# Shaping a minibinder against a Phaeodactylibacter WD40 repeat protein

The target was a WD40 repeat domain-containing protein from Phaeodactylibacter sp., possibly a single domain of it. Its site consisted mainly of strands and their connecting loops, where hydrophobic side chains lay among histidines and exposed backbone.

Target sequence: MPAYLLGGIEGNVVLVGADNKRTLLGQHQDIVVHVSFFKKDQFAISSSMDAVHKIWDLRTHQLAATIYLFSEDEGYVITTPDGRFDGNANGFEYILLHR

Starting 94-residue minibinder: KIIVLPQYENYEEFIASNFFDFSNDDDITKEELIKKLFILQKLVKIYIYELEKKLKKYINKDDEEEEIYIDLTPQEAAIATKYLEKKGIKVIIN

The binder initially met the target with a long loop and two helices. The loop ran from target L6 past H34 to K40, helix 1 covered target I45, H53 and L69, and helix 2 lay against target I9 and I31.

All structures and outcomes here were computed, and none came from measurement. Each trial changed the best design so far, called the incumbent, and was compared with it.

## The two helices

Trial 1 made L37K and L40A in helix 1, and predicted affinity decreased. Binder L37 had rested against target I45, H53 and I67; lysine lost I67 and hydrogen-bonded to target S47. Alanine gave up the other leucine's contact with target H34, and the binder shifted. Lost hydrophobic contact probably outweighed the new bond, and neither change was kept.

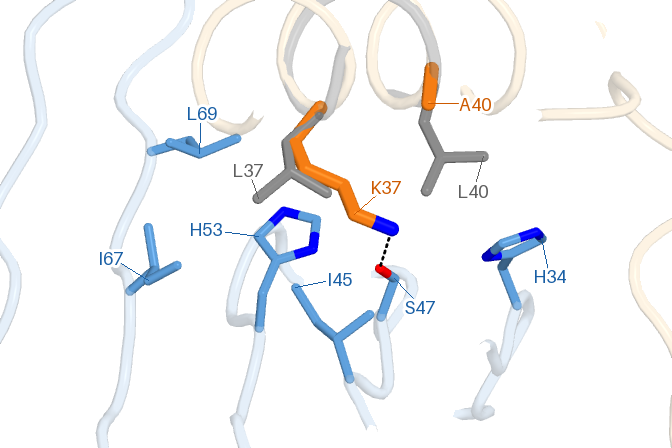
L37K and L40A near target H34, I45, S47 and I67, with old side chains gray, new ones orange and target residues blue. Dashes in these pictures mark polar contacts in a single prediction; the text follows the consensus of the predictions, so the two can differ.

In trial 2, F38Y and Q75M were predicted to improve binding. Tyrosine preserved the contact with target L69 and added hydrogen bonds to the backbone of target F70, E74 and G75, which a phenylalanine side chain cannot make. In helix 2, methionine reached target V33, where glutamine had lacked a steady partner. Either could have helped, and both were carried forward.

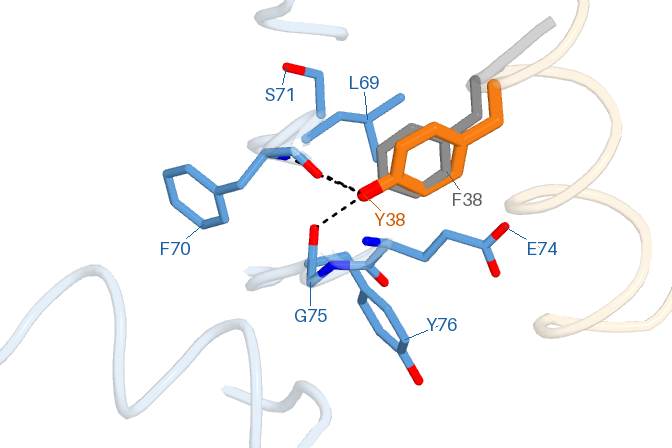
F38Y beside target L69, F70, E74 and G75.

## Helix 1 and the long loop

Trial 3 combined F14Y, F20I, K30L and Q41E, and predicted affinity was higher. At the start of helix 1, leucine traded a salt bridge with target D86 for contacts with target A89 and F92, while retaining I78. This nonpolar patch plausibly suited leucine better. Further along, binder E41 hydrogen-bonded to target H53.

In the loop, binder Y14 formed hydrogen bonds with the backbone of target G7 and V32, whereas I20 only grazed target H34, which phenylalanine had lain against. All four changes joined the incumbent, their separate contributions unknown.

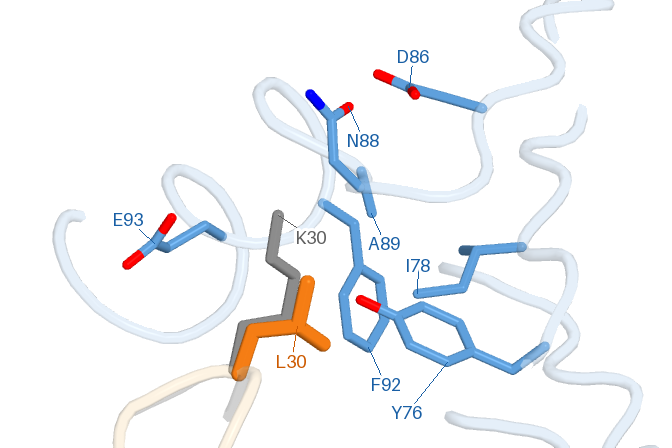
K30L among target I78, D86, A89 and F92.

With I15D and Y38R in trial 4, predicted affinity increased. Arginine, a long and flexible hydrogen-bond donor, maintained the bonds to the backbone of target F70 and G75 and also engaged that of E74. Aspartate surrendered a contact with target Y4, but neighboring binder A16 gained backbone hydrogen bonds to target H34 and V35. The loop may have settled more favorably, and both changes were retained.

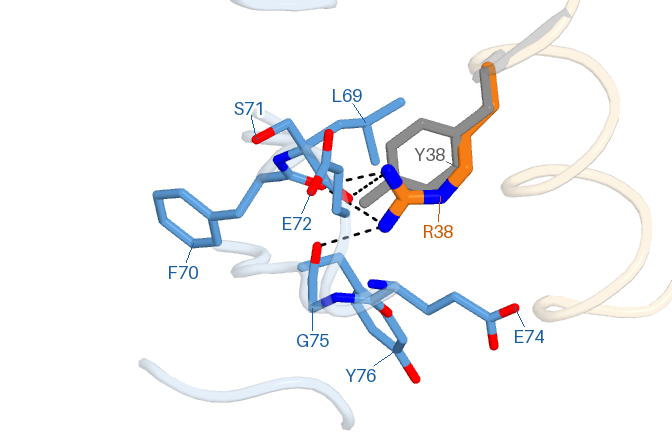
Y38R alongside target L69, F70, E74 and G75.

Trial 5 introduced D21H and L40S, which were predicted to impair binding. Loop position 21 made only glancing contact before and after. Serine replaced leucine's nonpolar contact with target H34 by a hydrogen bond, and binder A16, S23 and D26 each lost a backbone bond. As in trial 1, covering this histidine with leucine seemed preferable. The incumbent stood.

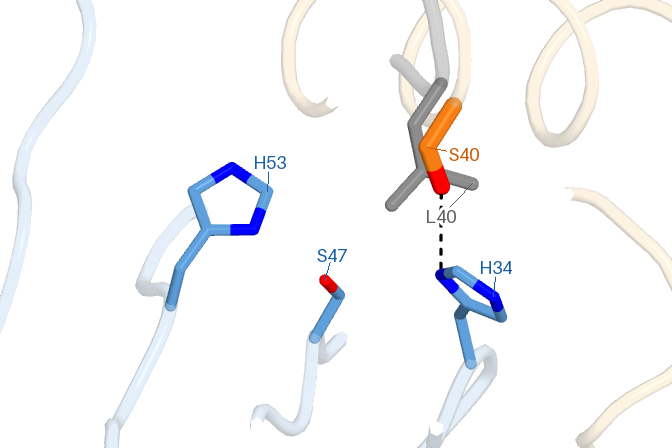
L40S near target H34, S47 and H53.

For A16L and D26Y, the loop changes of trial 6, predicted affinity was lower. Leucine still touched target H34 but lost alanine's backbone bonds to H34 and V35, perhaps because its bulk held the loop off the strand. Tyrosine stayed against target K40 without aspartate's salt bridge, and the backbone bond to target K39 disappeared. The pair was discarded.

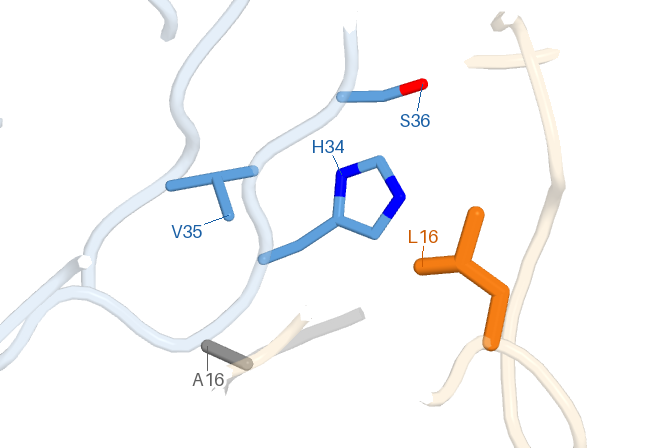
A16L by target H34, V35 and S36, with the old binder laid onto the new pose.

Trial 7 paired F19L with E41Y and was predicted to diminish binding. Leucine only skimmed target H34, where the phenylalanine ring had rested. Tyrosine touched target A51 but lost glutamate's hydrogen bond to target H53 and its contact with L69, suggesting a poor fit for a large ring. Neither change was adopted.

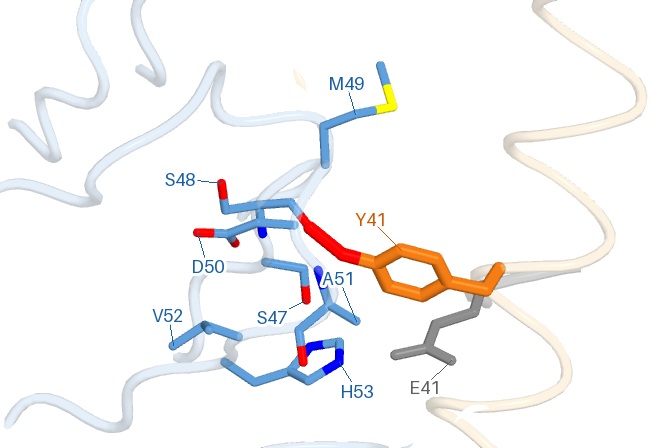
E41Y near target S48, M49, A51 and H53.

## The rim of the interface

In trial 8, D25Y in the loop and T81L in helix 2 were predicted to boost binding. Tyrosine, like aspartate, merely brushed target F38 and K39, while leucine came just within reach of target I9. A backbone bond to that isoleucine passed from binder E12 to Y11. These contacts did not explain the gain, but both changes entered the incumbent.

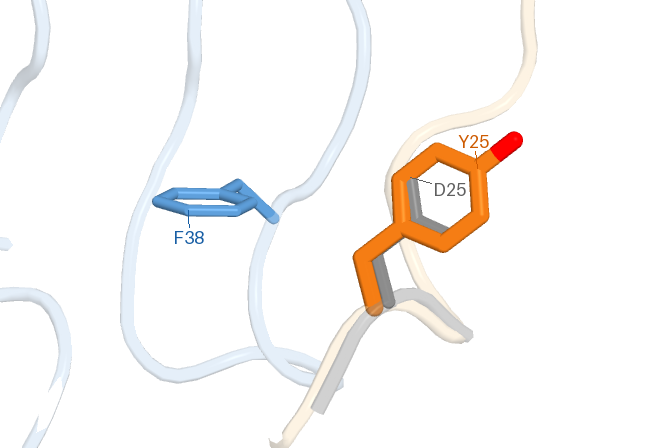
D25Y next to target F38.

Trial 9 placed E52Y and K54Y in helix 1, leaving predicted affinity about the same. Neither original residue had a steady target partner. Binder Y52 scarcely reached target M49 and Y54 stayed clear, so the rings apparently had little surface to cover. The incumbent was retained.

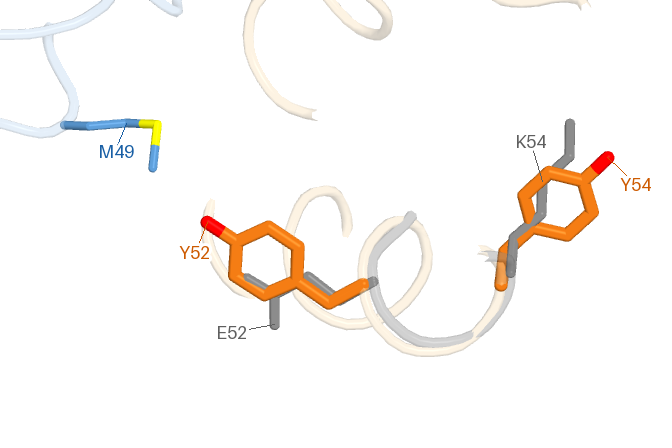
E52Y and K54Y with target M49.

## The central strands and their flanks

Trial 10 brought together F19Y, L37R, L40E and L81N, and predicted affinity decreased sharply. Binder Y19 lost contact with target H34, while position 81 remained marginal. Binder R37 and E40 both hydrogen-bonded to target H34 and S47, but the contact with target I67 vanished. Burying charges strips away their water, a cost these bonds probably failed to repay. None of the changes was kept.

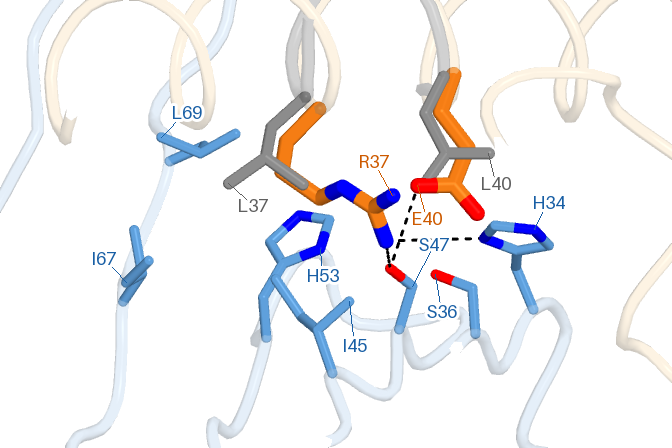
L37R and L40E among target H34, I45, S47 and H53.

The changes in trial 11, E13N, D15S, L37M and I48V, were predicted to impair binding. Asparagine reduced a salt bridge with target R22 to a neutral hydrogen bond, and the shorter valine no longer reached target M49. Serine remained peripheral, while methionine kept leucine's partners and added target I45. The losses at binder positions 13 and 48 seemed the likelier causes, though neither was isolated. The set was dropped.

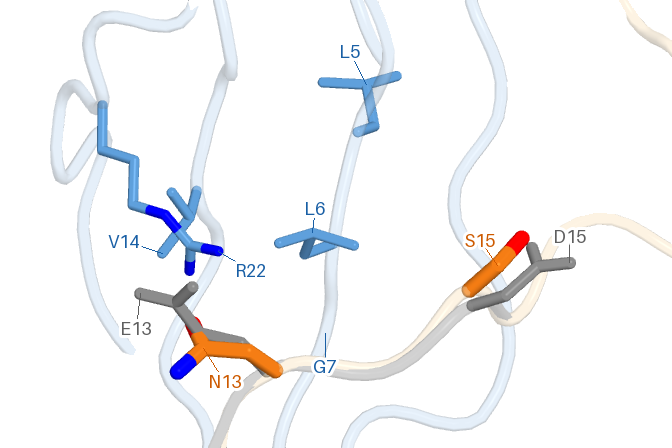
E13N and D15S near target L5, L6 and R22.

With L37V and K82R in trial 12, predicted affinity was lower. Valine, shorter and less suited to helices than leucine, exchanged target I67 for L69. In helix 2, arginine retained lysine's contacts and added a salt bridge to target E10 and a bond to the backbone of I9. Meanwhile, binder D26 lost its salt bridge with target K40. The new polar contacts apparently did not compensate, and the incumbent remained.

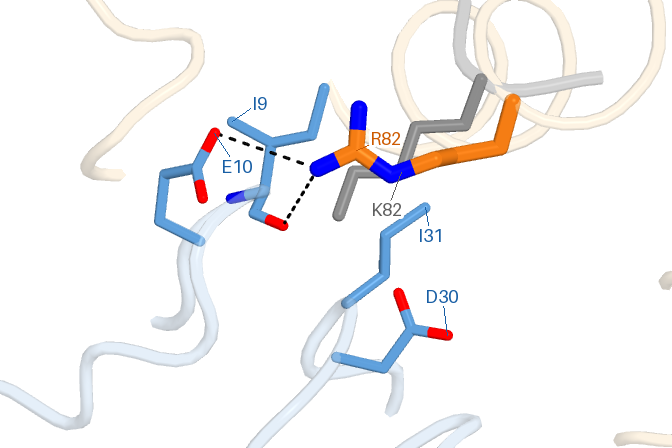
K82R beside target I9, E10, D30 and I31.

Trial 13 tested S17N and L33F, which were predicted to diminish binding. In helix 1, phenylalanine added target I45, I55 and L96 to leucine's partners, F38 and F92. Binder N17 gained a backbone bond to target H34, but binder A16, I20 and F22 lost theirs along that strand. The added contact may have come at the expense of the loop's alignment. Both changes were set aside.

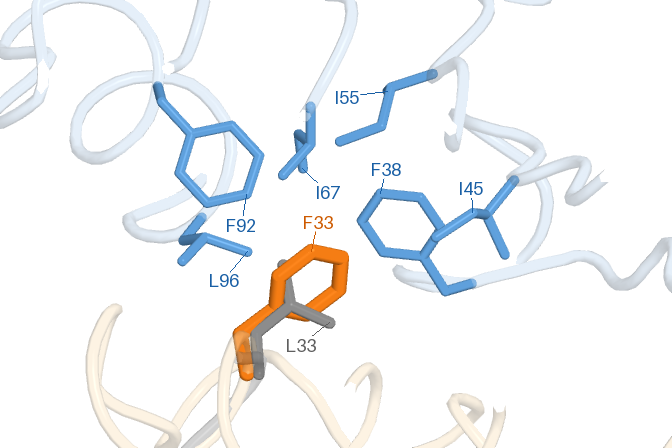
L33F among target F38, I45, I55, F92 and L96.

After D15H and F19H in trial 14, predicted affinity decreased. Binder H15 settled against target Y4 and L6, where aspartate had made little contact. Binder H19 preserved the contact with target H34 and added a backbone bond, while binder E12 lost its bond to target E10. The contacts offered no clear explanation, and the incumbent stayed.

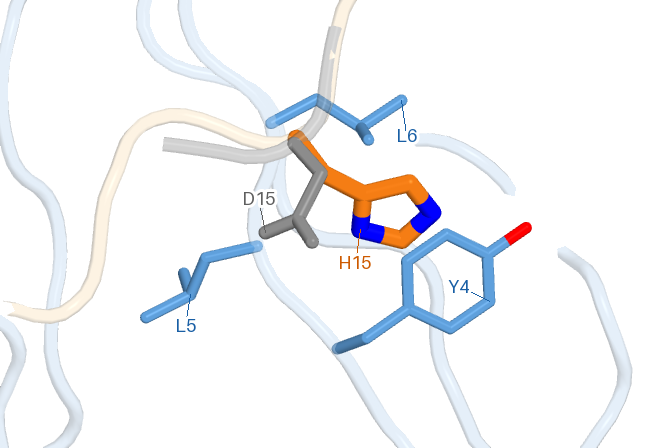
D15H alongside target Y4, L5 and L6.

Trial 15 made R38Q and E41M, with predicted affinity essentially unchanged. Glutamine bonded to the backbone of target E74 instead of F70 and G75. Methionine lay against target A51 and H53 without glutamate's hydrogen bond. Neither charge therefore appeared essential, although the effects could have offset each other. The pair was not carried forward.

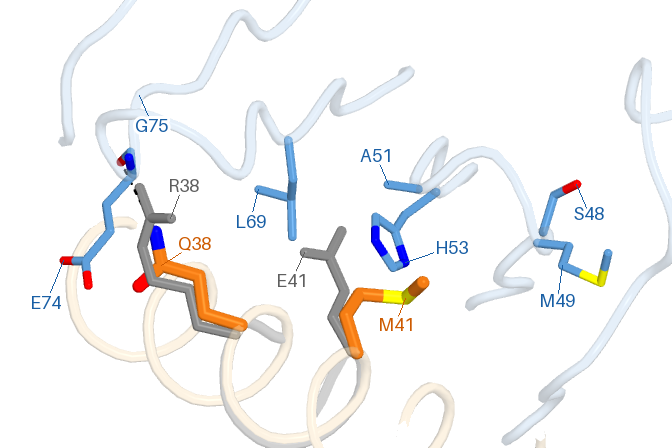
R38Q and E41M near target A51, H53, L69 and E74.

## The start of helix 1 and the loop before it

Trial 16 combined E13M, A16I, I20Y and L30I, and predicted affinity was far lower. Binder I30 retained only target I78, losing Y76, A89 and F92, so side-chain shape seemed to matter as well as hydrophobicity. Methionine touched target R22 but could not form glutamate's salt bridge. Binder I16 spread over target V32 to V35 yet lost the backbone bond to V35, while Y20 kept its position's bond to target H34. All four were rejected.

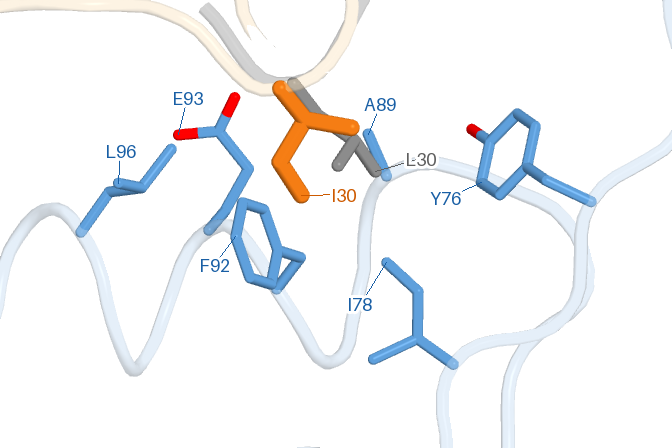
L30I with target Y76, I78, A89 and F92.

In trial 17, E13A and L30K were predicted to impair binding. Alanine still touched target L6 but forfeited the salt bridge with R22. The restored lysine regained target D86 while losing Y76, A89 and F92. This agreed with trials 3 and 16 in suggesting a preference for leucine, though other changes accompanied each test. The incumbent held.

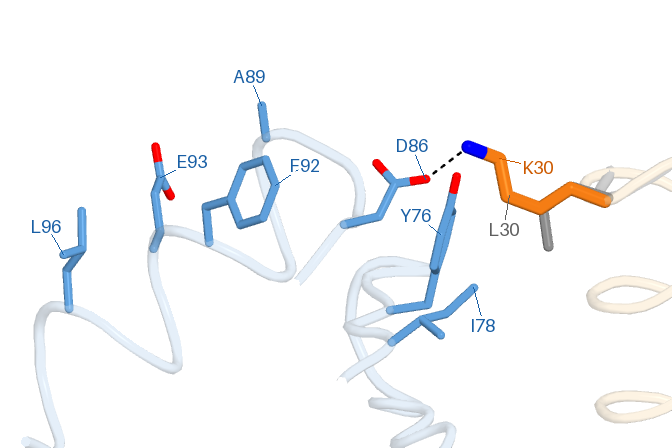
L30K near target Y76, I78, D86 and F92.

Trial 18 introduced Y11M and L81F, and predicted affinity hardly moved. Methionine preserved the backbone bond to target I9 and also leaned against that residue. Phenylalanine, like leucine, only grazed the same isoleucine. Both positions seemed to tolerate these hydrophobic replacements, but the incumbent was kept.

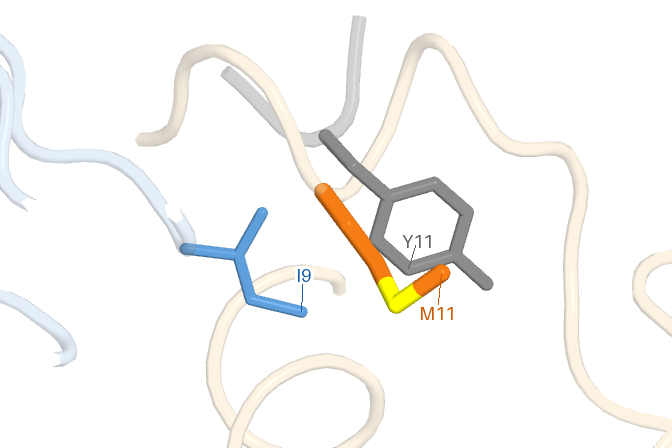
Y11M next to target I9.

Trial 19 made E12T and F22V, a pair predicted to diminish binding. Threonine touched target I9 and removed a negative charge near target E10, but lost hydrogen bonds to E10 and N12. Binder F22 had spanned target H34, S36, F38 and I45; valine only brushed S36 and F37 and lacked the backbone bond to S36. The loop had plausibly lost an aromatic anchor, and neither change was retained.

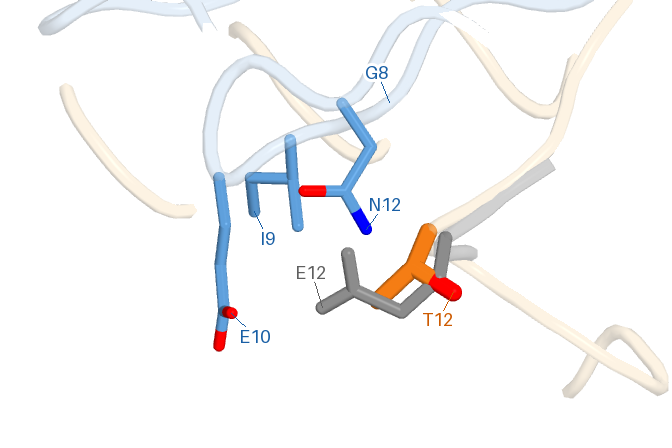
E12T beside target G8, I9, E10 and N12.

## The whole interface

The best design was the one formed in trial 8. It differed from the start by F14Y, I15D, F20I, D25Y, K30L, F38R, Q41E, Q75M and T81L. Its predicted affinity was far higher, and its interface was modelled with confidence.

Final sequence: KIIVLPQYENYEEYDASNFIDFSNYDDITLEELIKKLRILEKLVKIYIYELEKKLKKYINKDDEEEEIYIDLTPMEAAIALKYLEKKGIKVIIN

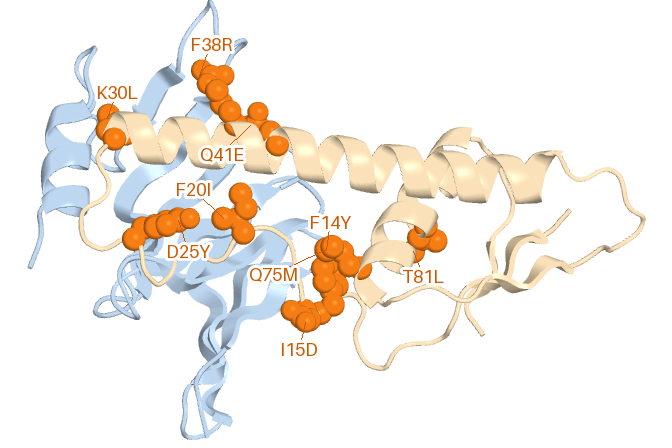
The final complex, with the target pale blue, the binder pale orange and side chains that differ from the start as orange spheres.

Because changes always came in groups, preferences at single positions remained inferences. The predictions favored a hydrophobic face on helix 1, with binder L30 against target Y76, I78, A89 and F92, binder L37 against target H53 and I67, and binder L40 over target H34. Binder position 38 suited a hydrogen-bond donor able to reach the target backbone between F70 and G75, and position 41 accepted a flexible glutamate or methionine. Binder I48 and M75 extended the nonpolar contact to target M49 and V33, respectively.

In the binder's loop, the predictions favored close backbone pairing with the target, supported by tyrosine at 14, a small alanine at 16 and phenylalanines at 19 and 22. Acidic residues at 13 and 26 complemented target R22 and K40. They disfavored charges at binder positions 37 and 40, shorter side chains at 22, 37 and 40, and extra bulk at 16, 33 and 41, even where the replacement made new contacts.